Q: The target is a metallo-beta-lactamase domain-containing protein from Chloroflexota: MSYLMLLGTGTCQIELERRASSVLLQLAGLPILFDCGRGISQRLTEVGLNPNALEHIVISHFHPDHVSDLIPLLHAGAWSRRQPRKYDLHLYGPPGLQRLIDGLMRLFSPHSFRQPHYQILVHEITEDAFQIGPYLFDFIELPPAGNHGLRFSWQGQRYAITGDSSFHEQERLFLQGVDLAIIDSGHLSDDEIIQLAAATQVRTLVCSHLYRELDVVRLQERARAEGYRGTIIVGRDLMTFVLPDE
The starting design is a 68-residue minibinder: SEEVFNIPTNTPETELKAIEILMELLRKRSGKGNIQVNFEDVKKEVRKMAVEKGLKFSELEKELKALQ

A model of the two together, with the target as the first chain:
Amino acid sequence: MSYLMLLGTGTCQIELERRASSVLLQLAGLPILFDCGRGISQRLTEVGLNPNALEHIVISHFHPDHVSDLIPLLHAGAWSRRQPRKYDLHLYGPPGLQRLIDGLMRLFSPHSFRQPHYQILVHEITEDAFQIGPYLFDFIELPPAGNHGLRFSWQGQRYAITGDSSFHEQERLFLQGVDLAIIDSGHLSDDEIIQLAAATQVRTLVCSHLYRELDVVRLQERARAEGYRGTIIVGRDLMTFVLPDE
Amino acid sequence: SEEVFNIPTNTPETELKAIEILMELLRKRSGKGNIQVNFEDVKKEVRKMAVEKGLKFSELEKELKALQ
């Protein structure tokens, strides 16, 4: 079973209906988490996943709304009485990720976040791509500096998650030939979202990381008037894109 | 292996399997490469189907697999 699930579509804003940023990639039964924002460790249990069995987390950048639930997730992995972590946890992200994890270990009481029988393995990605199991991901810095997008192919289609990108030529190039993209709409104006849609022709453009209400009907009409042939979707927590089987 | 102290989930494993099969069934019947659903809506439908048919989730999973 393969799908992308928006676990959190919010920002640093504390809201009832939007948790902070996270996308679950379920690829042929392999769960991969992209960002781990506020409330996401509990969201994993709400969608039937054991957080202590999660093996792969990718971090786009180090803003708190993308990483803050690493704290409860690592603590529960080490000290839960019920099904504590048994397998290694692999963390992938840009240079500086090891410093972030070491900092968390240092700021809290000793031994809060690990046990001897598993490892927390930090992979700082310095190249444009990396692998998780059999799957290859592009991992590309997108402005502002330090933010990274994730892109991959699945069953003849291309998927992208931009992280917290700004409106920039590098984002347009990253989205060329993409069939479904999950973008940051909180740092883009309506005009910028429309221009991105028209310039890239992404078949399905999913607006996430929402600071404000978006009028999707008006966005869609304006984008179509600029020659966009795809669909704009305003993301919501637990919105799920079911992918073709392998 | 301490079943008594398992971390509770809002969606048990057998229910999750039924939800996932229903999501795939909906995708196949759409005739599209991918589809968009809401996880909670599919979960509600699975629960409704289980009640209406008088089935456990494991039995409903088997029925939904037969429709694929």
Where do they meet?

A: The binder's strand pairs with target residues Thr240 and Val242. Its second helix lies across target Met1, Tyr3, Gly48 and Val242, and its third reaches Met5, Val47 and Leu238. All structures and outcomes here are computed predictions, not measurements.

Q: Does binding survive mutating the binder's leucine 16 to glutamate?

A: No, it is predicted to weaken sharply. Leu16, on the second helix, rests against target Gly48, whereas the variant has no reliable placement. A charge probably suits this close contact poorly.

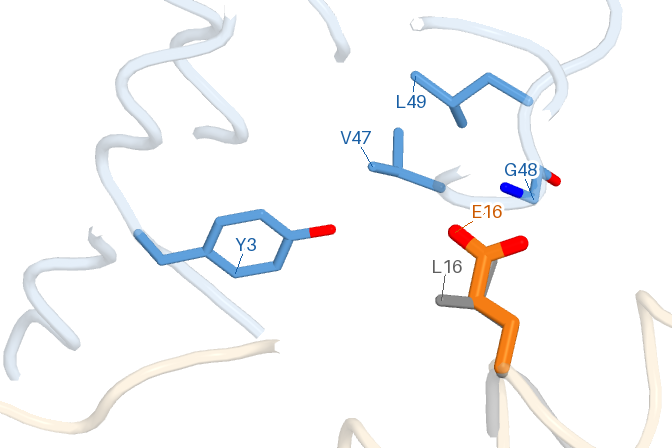
Leucine 16 to glutamate, overlaid on the earlier pose, with the old side chain gray, the new orange, and target Tyr3, Val47, Gly48 and Leu49 blue. Here and below, any dashes link polar atoms that lie close in one sampled model; the discussion ignores those that don't recur across predictions.

Q: Do methionine 23 to valine and lysine 43 to tyrosine bring about stronger binding?

A: No, predicted binding weakens greatly, with no dependable pose. Binder Met23 lies against target Tyr3 and Val242, while Lys43 only grazes target Glu46. Valine may be too short, though either mutation could be responsible.

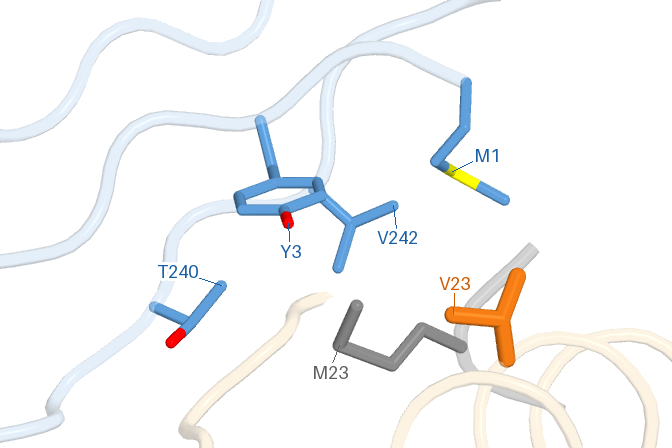
Methionine 23 to valine, overlaid on the earlier pose near target Tyr3 and Val242.

Q: If the binder carried methionine 23 to tyrosine, would binding get stronger?

A: No, it is expected to weaken greatly, and the pose becomes uncertain. A rigid ring may not fit where flexible methionine settles against target Tyr3 and Val242.

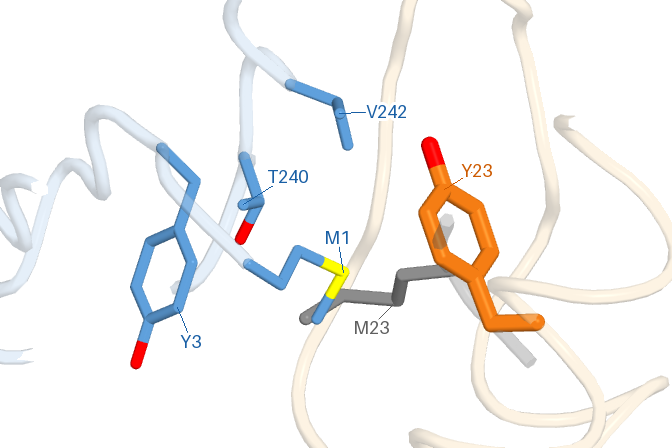
Methionine 23 to tyrosine, near target Tyr3 and Val242.

Q: Does binding survive phenylalanine 5 to methionine with methionine 23 to histidine?

A: No, modelled binding falls steeply, leaving no trustworthy pose. Binder Phe5, on the first helix, only brushes target Gln83, so polar histidine in methionine's hydrophobic spot is the likelier cause.

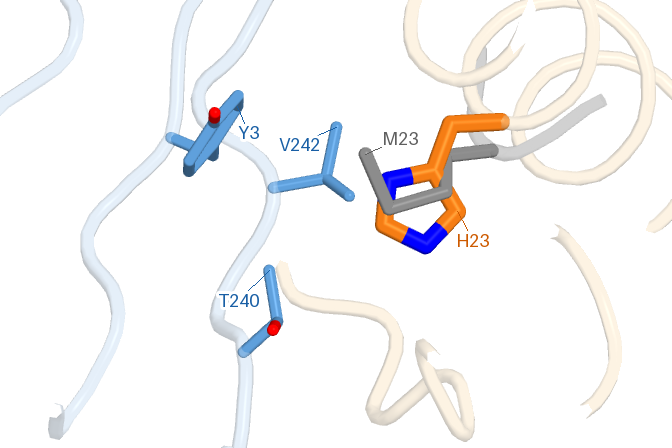
Methionine 23 to histidine, near target Tyr3, Thr240 and Val242.

Q: Do arginine 27 to histidine and phenylalanine 39 to tryptophan strengthen binding?

A: No, predicted binding is far weaker and the placement unclear. Binder Arg27 lies along target residues 242 to 244, and Phe39 against target Met5 and Val47. Histidine may lack reach, or tryptophan may crowd its site.

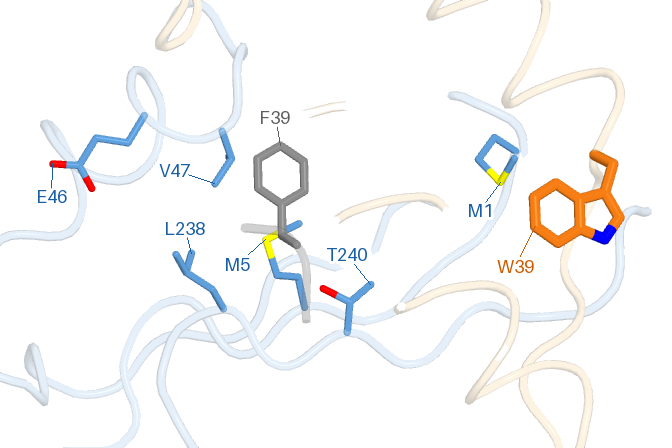
Phenylalanine 39 to tryptophan, overlaid on the earlier pose near target Met5 and Val47.

Q: With isoleucine 7 to valine and asparagine 10 to phenylalanine, would binding get stronger?

A: No, it is predicted to stay about the same. Both loop residues lose faint contacts around target Thr45, and binder Thr11 loses its hydrogen bond to target Glu46, while Leu16 gains target Leu49. This loop seems to contribute little. The start remains the running best.

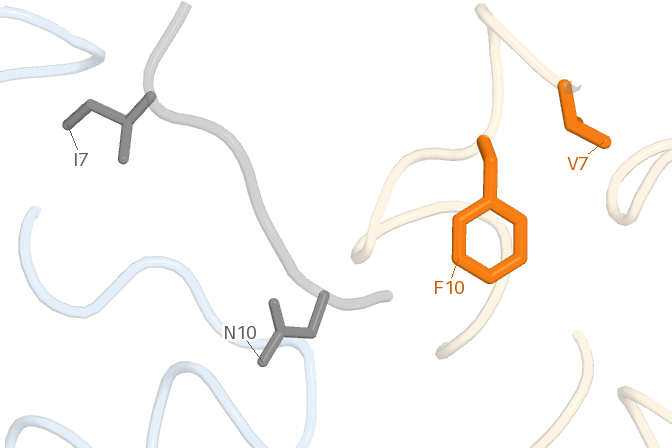
Isoleucine 7 to valine and asparagine 10 to phenylalanine, with the old binder overlaid on the new pose.

Q: Does binding survive phenylalanine 39 to leucine intact?

A: No, computed binding drops sharply, without a settled pose. Leucine is still hydrophobic, but probably cannot fill the ring's space against target Met5 and Val47.

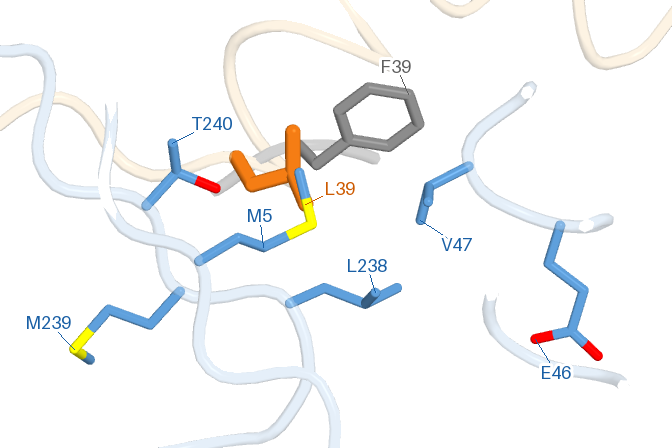
Phenylalanine 39 to leucine, overlaid on the earlier pose near target Met5, Val47 and Leu238.

Q: Does glutamate 24 to valine bring about stronger binding?

A: No, predicted binding weakens greatly, and no reliable pose emerges. Binder Glu24 touches target Met1 near the like-charged Asp245. Removing that repulsion might seem helpful, but branched valine may unsettle the second helix or miss Met1.

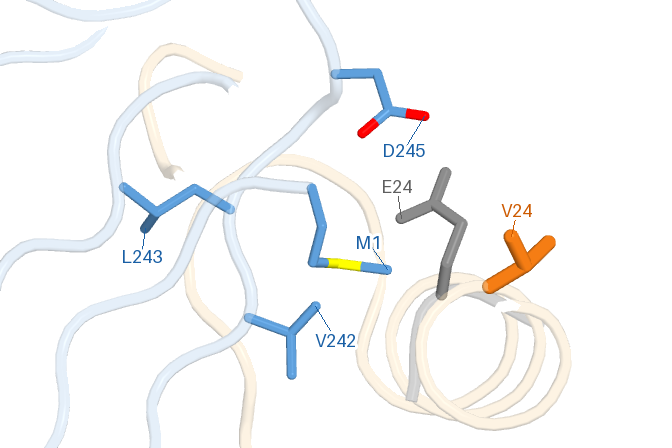
Glutamate 24 to valine, overlaid on the earlier pose near target Met1 and Asp245.

Q: If the binder carried glutamate 40 to leucine, would binding get stronger?

A: Yes, it is predicted to strengthen. This third-helix position touches target Leu238 either way, and a hydrophobic partner probably suits that leucine better than a charged one. Binder Leu16 also gains target Leu49, while Thr11 loses its bond to target Glu46. This variant becomes the running best.

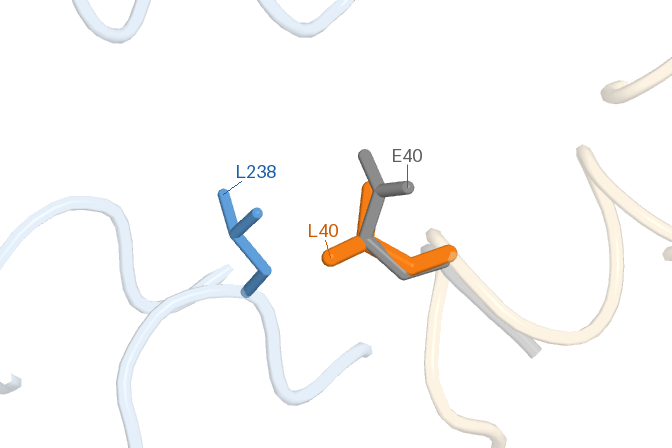
Glutamate 40 to leucine, beside target Leu238.

Q: Does binding survive glutamate 24 to lysine with aspartate 41 to glutamate?

A: No, modelled binding weakens. Lys24 keeps target Met1 and forms a salt bridge with Asp245, while binder position 41 makes no lasting contact. Binder Thr11 regains its hydrogen bond, and Leu16 loses target Leu49. These contacts don't readily explain the decline.

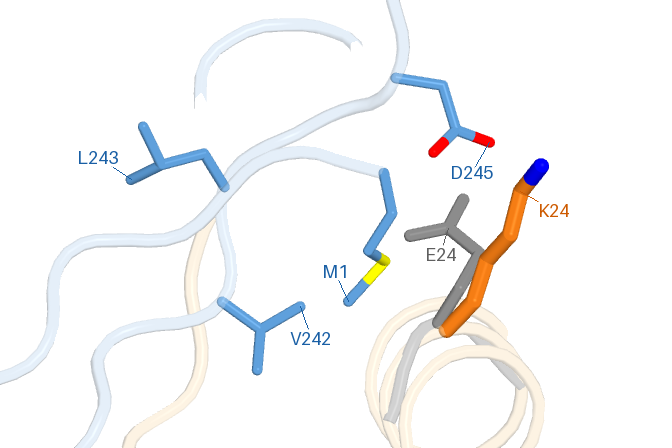
Glutamate 24 to lysine, near target Met1 and Asp245.

Q: Do leucine 16 to serine and lysine 43 to alanine improve on the running best?

A: No, predicted binding is far weaker. Ser16 only skims target Gly48, and Ala43 leaves target Glu46. The binder shifts, its Glu20 losing target Tyr3 and its Arg27 a hydrogen bond to target Leu243. Leucine's bulk may help seat the second helix.

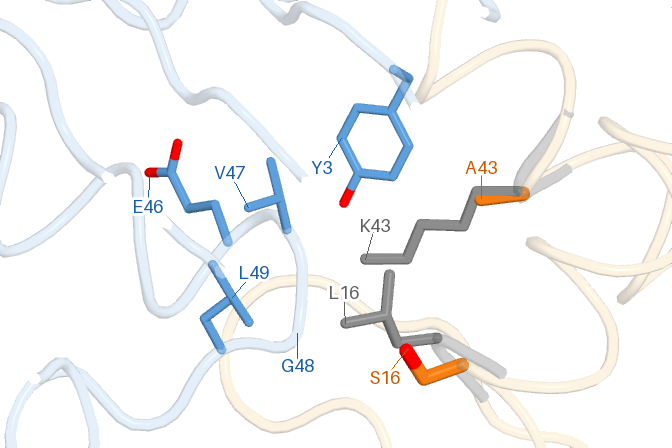
Leucine 16 to serine and lysine 43 to alanine, near target Glu46, Gly48 and Leu49.

Q: With asparagine 34 to methionine and lysine 43 to arginine, would binding get stronger?

A: Yes, stronger binding is predicted. Loop position 34 trades hydrogen bonds with target Gln157 and Tyr159 for hydrophobic contact with Leu180, Phe241 and Leu243. That plausibly helps, though the mutations aren't separated. Arg43 still only grazes target Glu46, while binder Thr11 bonds to that residue again and meets target Val47 and Gly48. Both mutations carry forward.

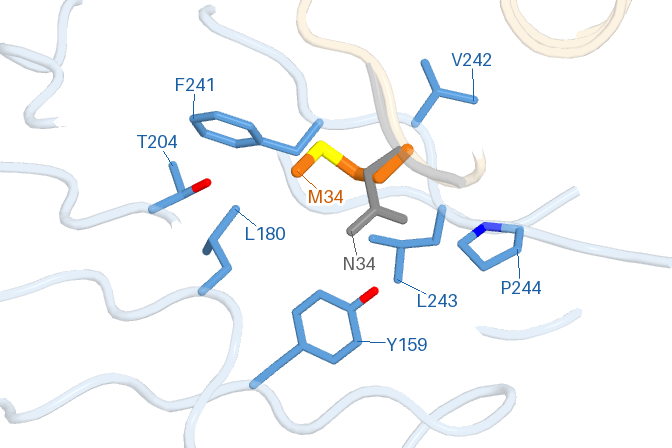
Asparagine 34 to methionine, near target Tyr159, Leu180 and Phe241.

Q: Does binding survive threonine 9 to glycine with asparagine 38 to aspartate?

A: Yes, and it is predicted to improve. Strand position 38, previously just brushing target Leu238, now forms a salt bridge with Arg236. Gly9 loses a faint touch on target Glu46, whose backbone now bonds to binder Arg43 as binder Thr11 disengages. The charge pair is a likely but unproven cause. Both mutations join the running best.

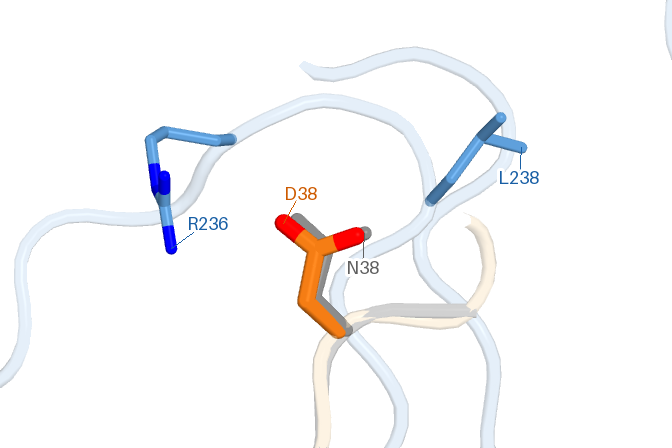
Asparagine 38 to aspartate, near target Arg236 and Leu238.

Q: Do glycine 33 to proline and glutamine 36 to glutamate bring about stronger binding?

A: No, predicted binding roughly matches the running best, so neither is kept. Loop position 33 still skims target residues 242 to 244, and Glu36, similar in shape to glutamine, keeps target Met239 and Phe241.

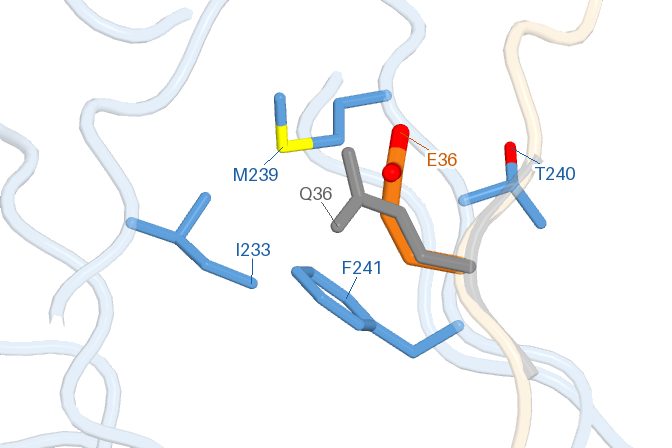
Glutamine 36 to glutamate, near target Met239 and Phe241.

Q: If the binder carried leucine 16 to glutamine and glutamate 20 to asparagine, would binding strengthen?

A: No, it is expected to weaken instead. Polar Gln16 gives up leucine's snug contact with target Gly48 and Leu49. The shorter Asn20 keeps target Met1 but loses Tyr3, hydrogen bond included. Either loss could matter.

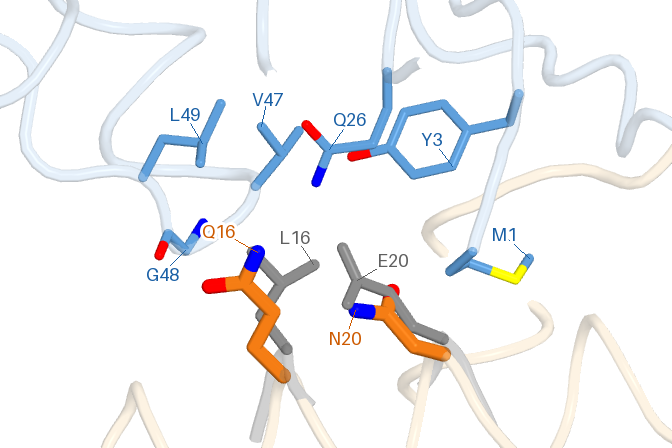
Leucine 16 to glutamine and glutamate 20 to asparagine, near target Met1, Tyr3 and Gly48.

Q: Does binding survive leucine 16 to alanine with methionine 34 to alanine?

A: No, computed binding falls steeply. Ala16 keeps target Gly48 but loses Leu49, and Ala34 touches target Leu243 instead of Leu180 and Phe241. Binder Glu20 also loses target Tyr3. Methyl groups probably cover too little of these patches.

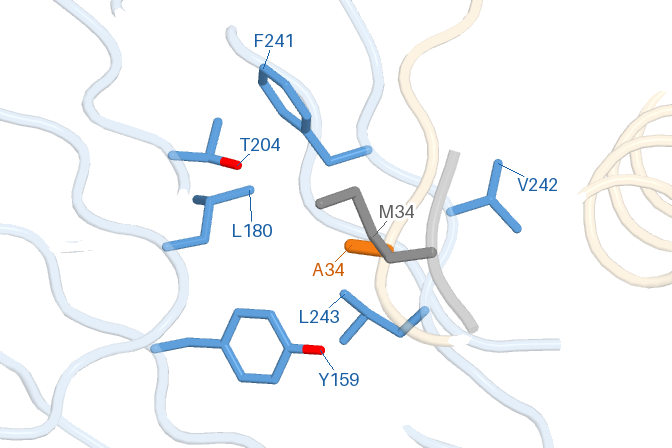
Methionine 34 to alanine, near target Leu180, Phe241 and Leu243.

Q: Do valine 37 to serine and phenylalanine 39 to isoleucine give stronger binding?

A: No, predicted binding weakens greatly. Ser37 keeps its backbone hydrogen bond to target Thr240 but no longer nestles against it. Ile39 still touches target Met5, Val47 and Leu238 but loses the backbone bond to Leu238. Together they may loosen the strand pairing.

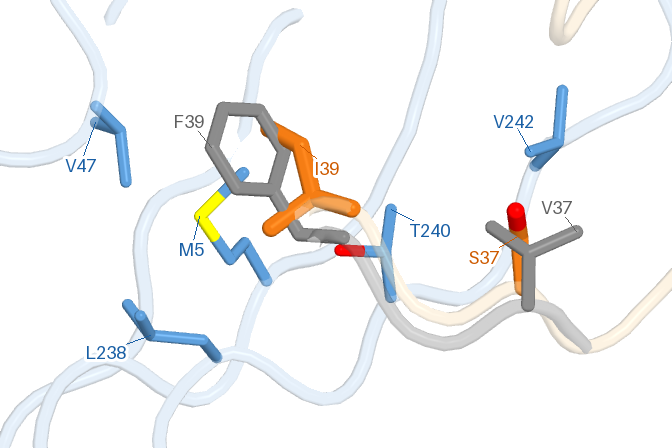
Valine 37 to serine and phenylalanine 39 to isoleucine, near target Met5, Leu238 and Thr240.

Q: With leucine 16 to isoleucine and arginine 27 to phenylalanine, would binding get stronger?

A: No, it is predicted to weaken. Ile16 keeps target Gly48 but misses Leu49, while Phe27 retains arginine's contacts with target residues 242 to 244. The altered branching or the lost charge could be responsible.

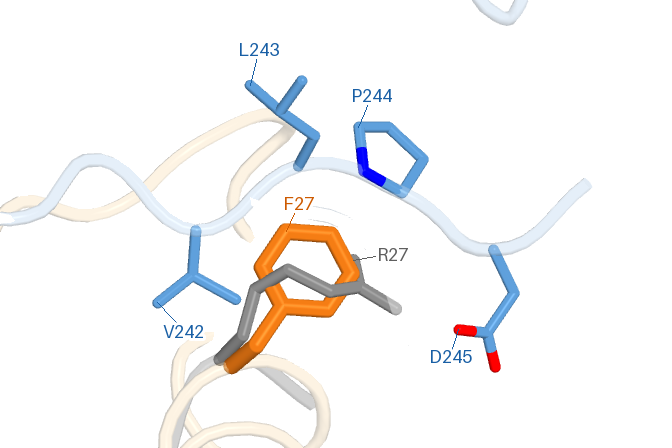
Arginine 27 to phenylalanine, near target Val242, Leu243 and Pro244.

Q: Which design is best overall?

A: It combines threonine 9 to glycine, asparagine 34 to methionine, asparagine 38 to aspartate, glutamate 40 to leucine and lysine 43 to arginine: SEEVFNIPGNTPETELKAIEILMELLRKRSGKGMIQVDFLDVRKEVRKMAVEKGLKFSELEKELKALQ
Its interface is confidently modelled, and its predicted binding is far better than the start's.

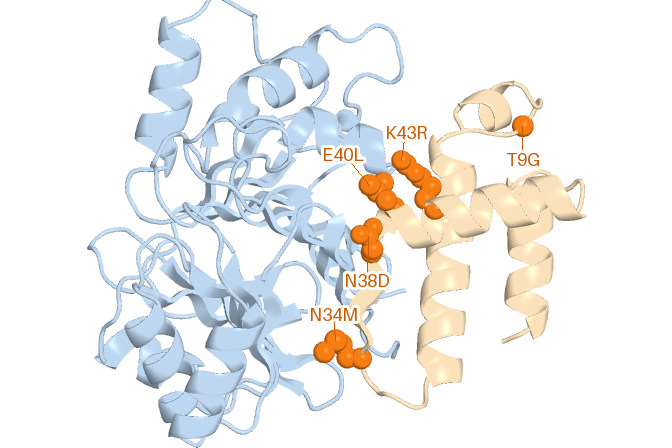
The final complex, with the target pale blue, the binder pale orange and side chains that differ from the start as orange spheres.

Q: What does this target want from a binder?

A: The predictions favor backbone pairing through binder Ile35, Val37 and Phe39, flanked by well-fitted hydrophobic side chains: Phe39 against target Met5 and Val47, flexible Met23 against target Tyr3 and Val242, Leu16 over target Gly48 and Leu49, and Leu40 beside target Leu238. They also favor Met34 on target Leu180 and Phe241, and acidic Asp38 opposite target Arg236, though each arrives with a second mutation.

On the binder's second helix, they support keeping the long, charged Glu20, Glu24 and Arg27. They argue against small or polar residues at 16, rings at 23 and swapping the phenylalanine at 39. A new salt bridge is no guarantee of better predicted binding, as the Lys24 variant shows.